# Substitutions in a minibinder against the recombinase XerD

A proline stands at the start of a helix in the target site, presenting a rigid, nonpolar ring beside backbone groups that are free to form hydrogen bonds. The target was the integrase/recombinase XerD from Bacillales, and the binder was a helical minibinder of 87 residues.

Target sequence: MLLSRAWEKYESDKKIEGFSPHTLKAYRLQATLLIRHFNDIEIGTLTTEQLKSYLSESSEQLKPSSLAHRIRFMKSLFRWSH

Starting binder sequence: SDAAAKKAFARGLLKTFRLMIKQVRKELGSGVADNMIRYFNEAFEKASKEVDEEEAFDKAMESIKKKSKPSEYKALISGYFDAAEAQ

The predicted pose of the binder on its target:
Amino acid sequence: MLLSRAWEKYESDKKIEGFSPHTLKAYRLQATLLIRHFNDIEIGTLTTEQLKSYLSESSEQLKPSSLAHRIRFMKSLFRWSH
Amino acid sequence: SDAAAKKAFARGLLKTFRLMIKQVRKELGSGVADNMIRYFNEAFEKASKEVDEEEAFDKAMESIKKKSKPSEYKALISGYFDAAEAQ
């Protein structure tokens, strides 16, 4: 399953669970950036090391609060995809 | 409302920090983790008197970054996302 399709399913499920529009809007931005960085690869091929490297690169460019939001989104997405 | 949703979203930062610290405690020990908590709390409480929670979080994390070794701060940032969560 491609990252973009995983995001679409995740967003739909989290709307039903009652996630606020504000949270989903913030997460959609994070999803767009994640998909672009990995060229919309299959989610099952991503390793923890690839994700840690992405976060390390992100930490050089992001405010800590923005980075923490990214970490929270990524944990939620990849846990959901299991 | 937008204001209420923004506050709830900002409170998620503190939950995320606690999980990051849990991972630091596991990897680097309680001494490093407890110092980071102390640096965070002191800066966060001071900043919260003047700025919103998100900006206070930024100032608190900068305090940790300034007072910790680069390797310790990197562990805080990336260690939360470990192999156990990929299972």

Nothing here was measured: the structures were predicted, and each change in binding was computed from them.

In the starting model, binder helix 3 lay against that proline, target P64, and its neighbour S65. Binder helix 1 reached target H69, while helix 4 covered a largely nonpolar patch that included target L51, L55, I71 and M74. Each design was made from the best one so far, called the baseline, and compared with it.

## F9A

Substituting F9A in binder helix 1 left predicted binding about the same. The phenylalanine had rested against target H22, T23, A26 and H69, whereas alanine only grazed H69. Since losing the ring made so little difference, its packing apparently contributed little in this pose. F9 was retained.

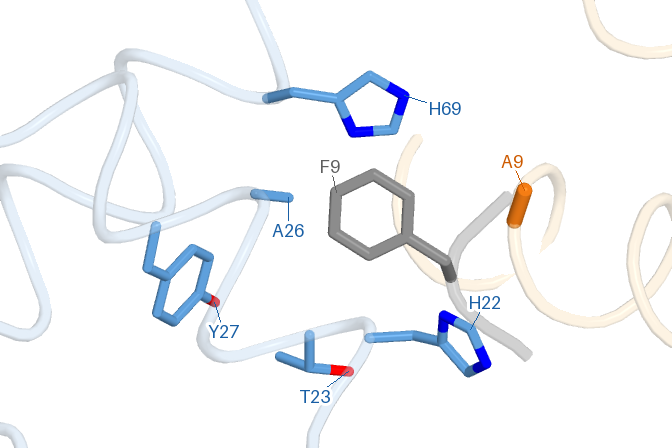
F9A, with the old side chain in gray, the new one in orange, and target H22, T23, A26, Y27 and H69 in blue. Here and below, any dashes link polar atoms that lie close in one sampled model; some don't hold up in repeat predictions, and the text doesn't count them.

## I77L

With I77L in helix 4, the modelled interface neither improved nor deteriorated. Isoleucine had touched target L67, but leucine found no steady partner and the binder shifted. Binder Y80 picked up L67 and a hydrogen bond to the target P64 backbone while leaving target K75, so gains may have offset losses. The baseline stood.

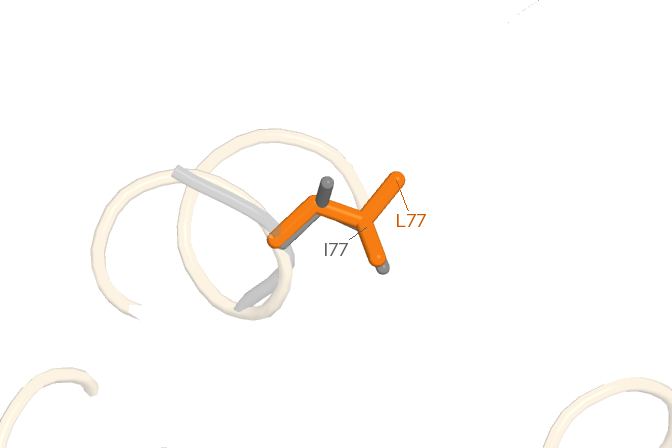
I77L, with the old binder laid onto the new pose and no target residue near enough to draw.

## A86N

The A86N design was predicted to bind about as well as the baseline. Neither side chain made a lasting target contact from this position in the binder's terminal loop, so the new amide presumably had nothing to offer. It was not kept.

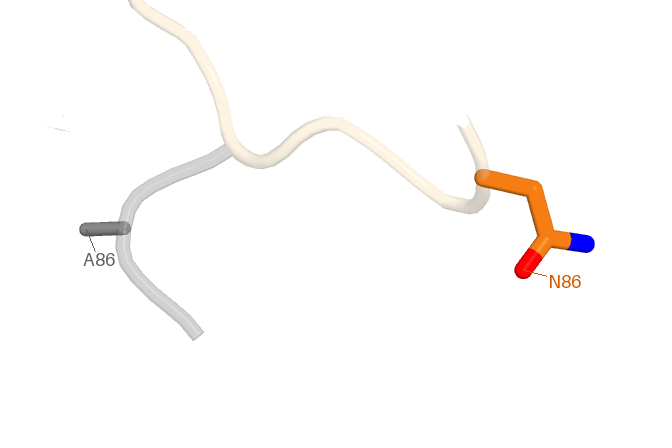
A86N, with the old binder overlaid on the new pose and no target residue within drawing range.

## K6F, L13F and F81N

Together, K6F, L13F and F81N were predicted to bind worse and were dropped. In binder helix 1, K6 had brushed target H22, and L13 had lain against target S65 and H69. In helix 4, F81 had nestled among target L51, L55, M74 and K75. The variant could not be placed with confidence. A small polar amide is a poor match for that greasy patch, but either of the other substitutions could also have mattered.

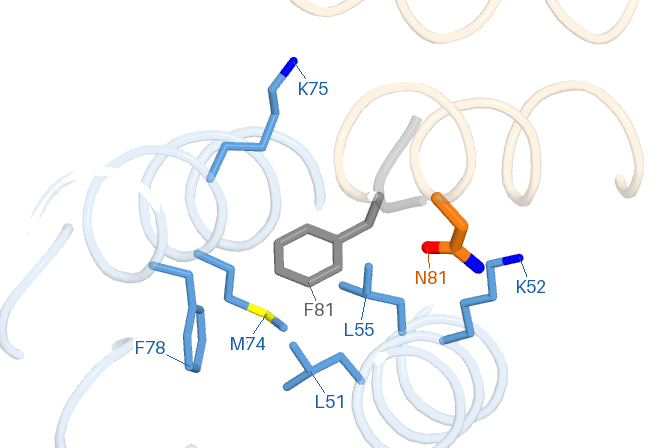
F81N among target L51, K52, L55, M74, K75 and F78.

## M20Y, F81Q and A83N

The modelled interface deteriorated with M20Y, F81Q and A83N, leaving the baseline in place. No reliable pose emerged. Binder M20 and A83 had lacked steady target contacts, which made the polar replacement of F81 the natural suspect. A bulky tyrosine at position 20 might also have disturbed the binder's own packing.

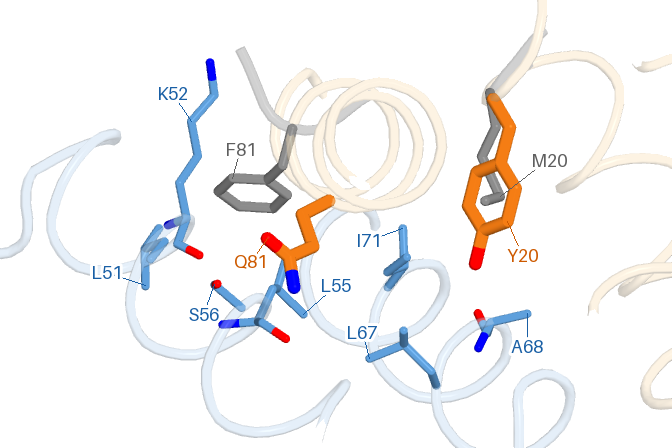
F81Q and M20Y laid onto the earlier pose, with target L51, K52, L55, S56, L67, A68 and I71.

## S78E

S78E in helix 4 made no appreciable difference to predicted binding. Serine had skimmed target K52, and glutamate only skimmed K52 and S56. Placing an acid near a lysine produced no salt bridge here, and the substitution was set aside.

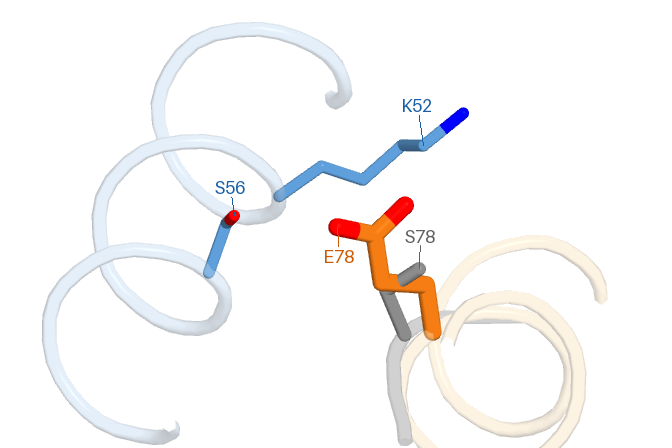
S78E beside target K52 and S56.

## F57Y

The modelled interface improved with F57Y in helix 3, and this design became the baseline. Tyrosine covered target P64, S65 and A68 just as phenylalanine had, preserving the favorable pairing of an aromatic ring with proline. Farther away, binder S78 settled against target K52. The new hydroxyl showed no hydrogen bond to the target, so the local contacts did not explain the gain.

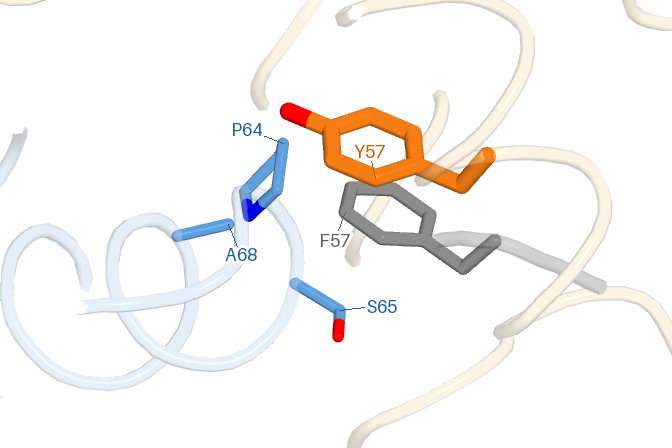
F57Y against target P64, S65 and A68.

## A5S, M61L and D82P

A design combining A5S, M61L and D82P was predicted to bind worse and was not carried forward. Binder S5 gained a hydrogen bond to target S20, and L61 kept methionine's contact with target P64. At binder position 82, proline lost aspartate's faint contact with target K52, and elsewhere binder E54 lost its hydrogen bond to target S65. Proline lacks a backbone NH and may have strained helix 4, although its effect was not isolated.

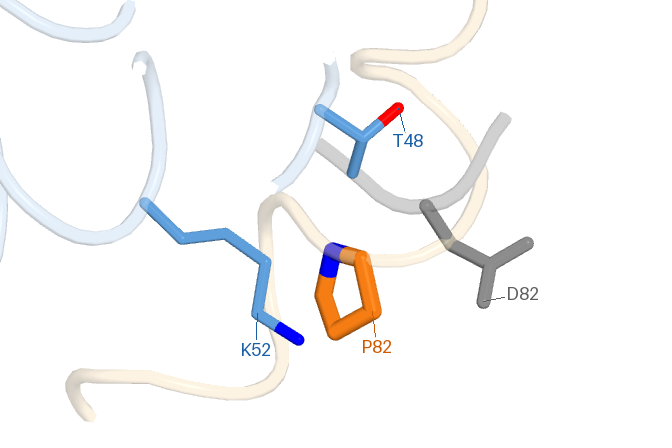
D82P near target T48 and K52.

## Y80R

Y80R in helix 4 made the modelled interface deteriorate sharply. Tyrosine had leaned on target I71 and K75, with a backbone hydrogen bond to K75, but the arginine variant had no dependable pose. Arginine probably fitted the nonpolar surface poorly while bringing a positive charge close to the lysine. Y80 stayed.

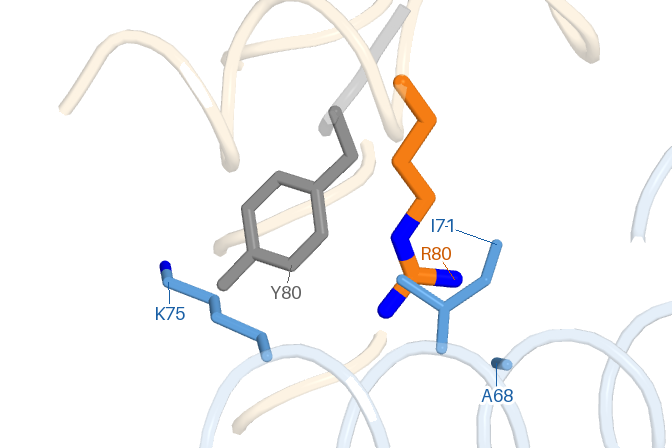
Y80R with target A68, I71 and K75.

## F81A

On its own, F81A was predicted to bind worse and was rejected. The ring had spanned target L51, L55, M74 and K75, whereas alanine reached only target K52. Binder E54 and D58 also lost contacts around target P64 and S65. Along with the earlier asparagine and glutamine designs, this suggested that the patch needs a large hydrophobic side chain.

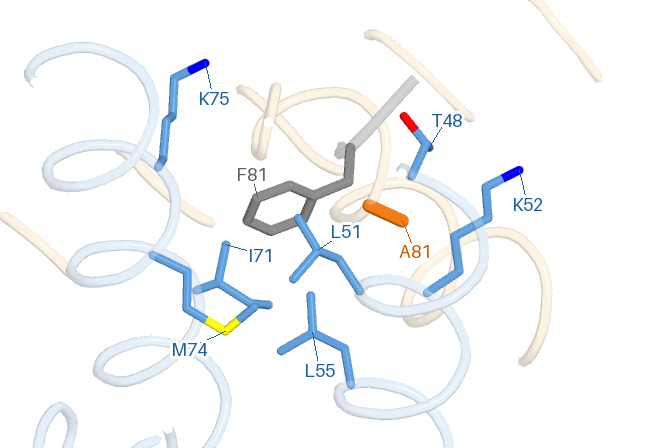
F81A facing target L51, K52, L55, I71, M74 and K75.

## A5Q, M61R and E62W

Predicted binding was far worse after A5Q, M61R and E62W, and none was kept. Binder A5 had had no steady partner, while in helix 3 M61 had pressed on target P64 and E62 had grazed it. The variant could not be positioned reliably. A new charge and a bulky ring may have crowded the proline, but the individual effects could not be separated.

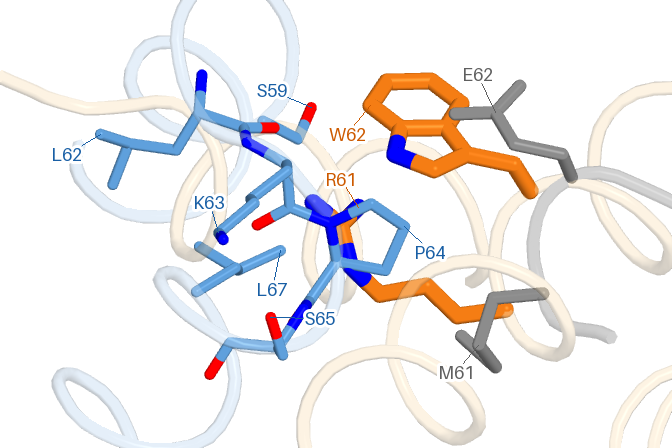
M61R and E62W laid onto the earlier pose, near target S59, L62, K63, P64, S65 and L67.

## F9Q, D58R and A86Q

With F9Q, D58R and A86Q, the modelled interface deteriorated, so the baseline held. Binder D58 had hydrogen-bonded to target S65, including its backbone, an arrangement that suits a short acid at the partially positive start of a helix. Arginine instead reached the backbone of target E60 and lay along L62 and K63. The pose moved, and binder L13, E54 and Y57 all lost their packing against S65. Neither glutamine held a target contact. Losing the aspartate was a plausible cause, though it was not tested alone.

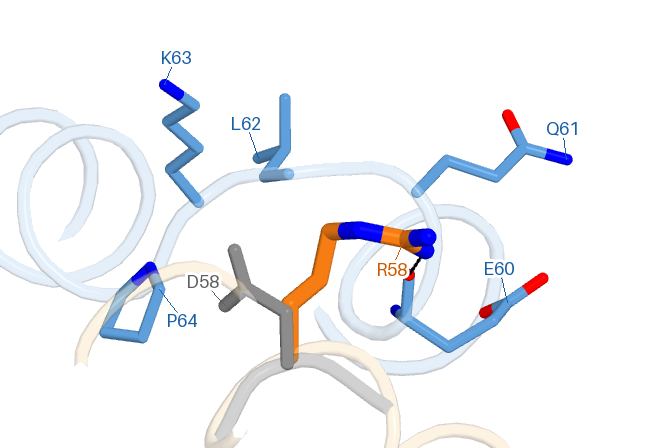
D58R, with the old binder laid onto the new pose, beside target E60, Q61, L62, K63 and P64.

## F9Y

The F9Y design was predicted to bind better and replaced the baseline. By this stage binder F9 rested only on target H69, and tyrosine did the same. A hydroxyl might suit the fairly polar surroundings, but the contacts gave no clear reason for the improvement.

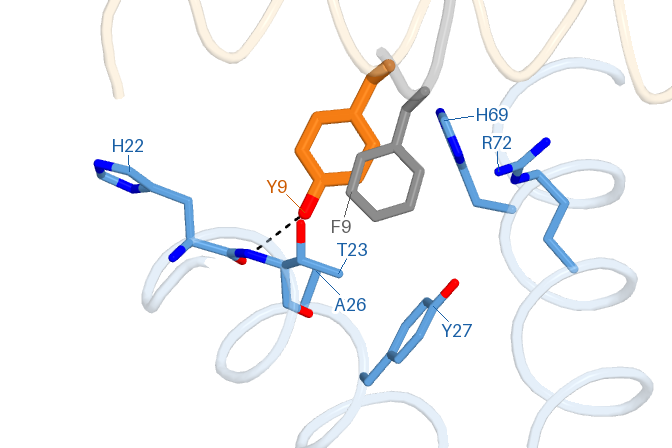
F9Y with target H22, T23, A26, Y27, H69 and R72.

## G12E

Introducing G12E into helix 1 left the modelled interface about level, and it was not adopted. Like glycine, glutamate hardly touched target R72. The binder shifted, its Y9 gaining hydrogen bonds to the backbone of target S65 and H69, while its Y57, Y80 and F81 lost packing on target A68, K75 and M74, respectively. These changes may have cancelled out.

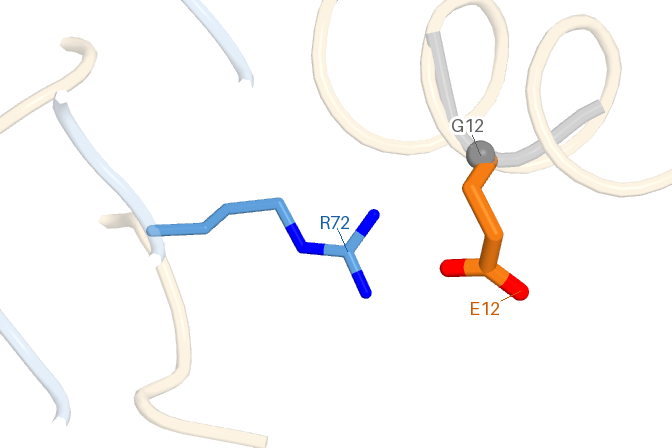
G12E near target R72, with the old binder laid onto the new pose.

## M61L

M61L alone was predicted to bind far worse, so methionine remained. Binder M61 had lain against target P64, and with leucine no trustworthy pose was found. Branched leucine may adapt to the ring less easily than flexible methionine. It had reached P64 in the earlier combination with A5S and D82P, however, so the contact was not impossible, although that design had also fared worse.

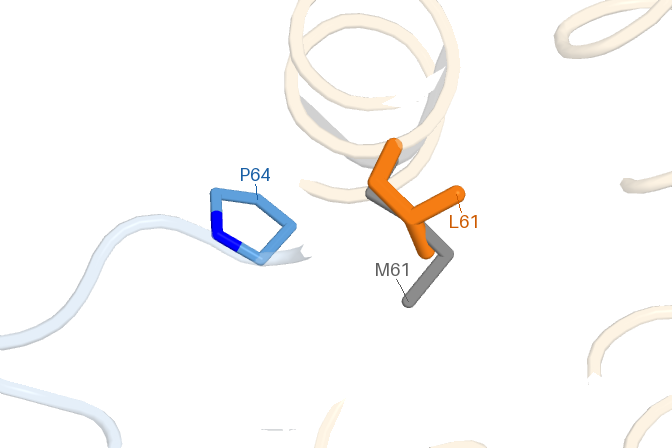
M61L beside target P64.

## S78V, Y80M and E85P

The combination of S78V, Y80M and E85P improved the modelled interface, and all three entered the baseline. Binder V78 stayed against target K52. M80 preserved tyrosine's packing on target I71 and K75 and the backbone hydrogen bond, suggesting that a nonpolar chain could serve where arginine had not. In the binder's loop, P85 met target H82, whereas glutamate had only brushed target F78.

Binder M20 also reached target I71, and binder D82 formed a salt bridge with target K52. No single substitution could be given the credit.

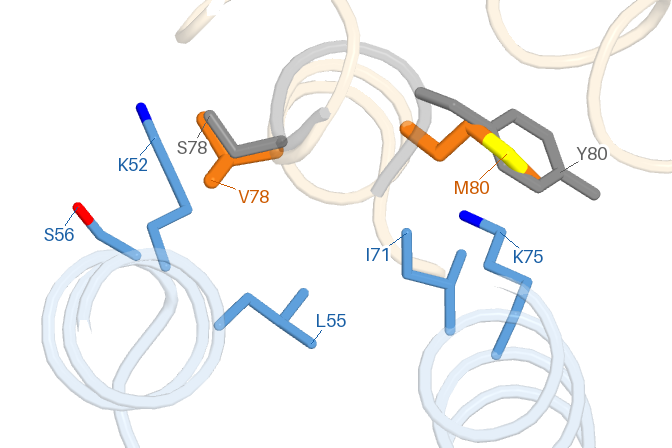
Y80M and S78V with target K52, L55, S56, I71 and K75.

## M20A

Predicted binding improved with M20A in helix 1, which was carried forward. Methionine had touched target I71, while alanine made no steady contact. The binder moved, bringing its Y9 against target R72 and its D58 against target S65, and its E54 switched a hydrogen bond from S65 to target H69. Binder L13 and T16 lost their packing on target S65 and A68, respectively. Removing bulk may have let the helices seat more favorably overall.

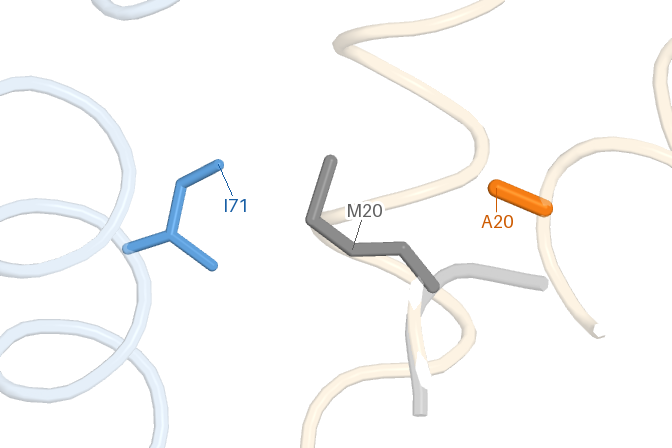
M20A beside target I71.

## Y57T

The modelled interface deteriorated greatly with Y57T in helix 3. Tyrosine had rested on target P64, but threonine held no target contact. Binder Y9 and E54 lost their hydrogen bonds to target H69, and a new one from binder K65 to the target L62 backbone evidently did not compensate. The ring probably helped position this whole region, and Y57 was retained.

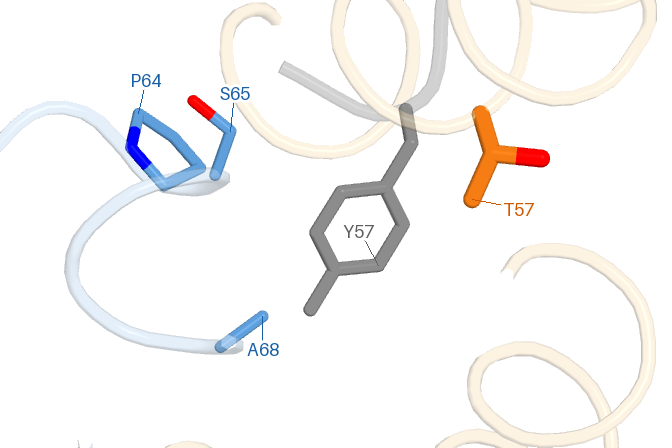
Y57T with target P64, S65 and A68.

## M61Y

The M61Y design was predicted to bind much worse and was discarded. Tyrosine still met target P64, as methionine had, but binder E62 lost that proline, D58 lost its packing on target S65, and E54 lost its hydrogen bond to target H69. The rigid ring may have kept its own contact at the expense of its neighbours.

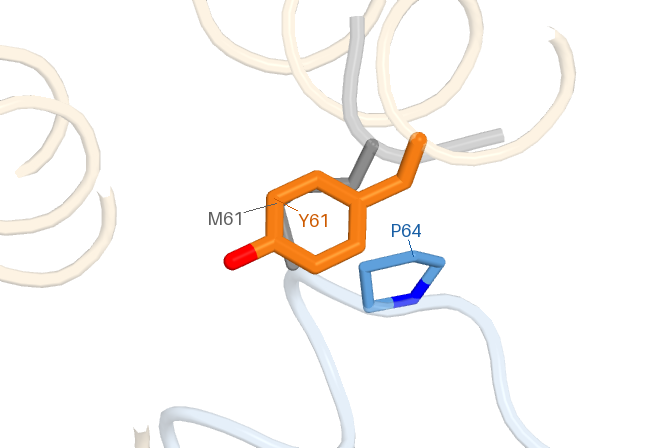
M61Y against target P64.

## The final design and what the predictions favor

The best design was the baseline reached with M20A, carrying F9Y, M20A, F57Y, S78V, Y80M and E85P. It was predicted to bind far better than the starting binder, and its interface was modelled with confidence.

Final binder sequence: SDAAAKKAYARGLLKTFRLAIKQVRKELGSGVADNMIRYFNEAFEKASKEVDEEEAYDKAMESIKKKSKPSEYKALIVGMFDAAPAQ

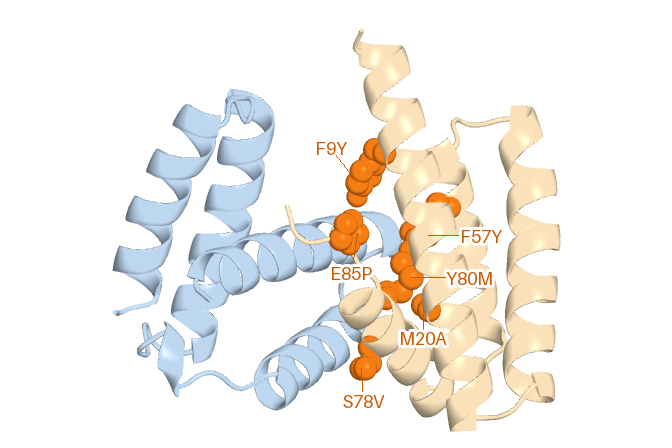
The final complex, with the target in pale blue, the binder in pale orange, and side chains that differ from the start as orange spheres.

Around target P64 and S65, the predictions favor an aromatic ring at binder position 57, preferably tyrosine, and methionine at 61. They also appear to favor aspartate at 58 for hydrogen bonding to S65, although that evidence came from a combined design. Nearby, they favor tyrosine at binder position 9, which joined E54 in hydrogen bonding to target H69, and a small alanine over methionine at 20.

On the patch formed by target L51, L55 and M74, they favor a large hydrophobic side chain at binder position 81. In the final model, salt bridges from binder D82 to target K52 and from binder K74 to target E60 accompanied that packing. Binder V78, M80 and P85 are supported only as a group.

The predictions argue against small or polar residues at binder position 81, threonine at 57, arginine at 80, and leucine or tyrosine at 61. Less certainly, they also disfavor arginine at 58 or 61 and proline at 82, and they show no benefit from simply placing glutamate near a positive target residue at binder position 12 or 78.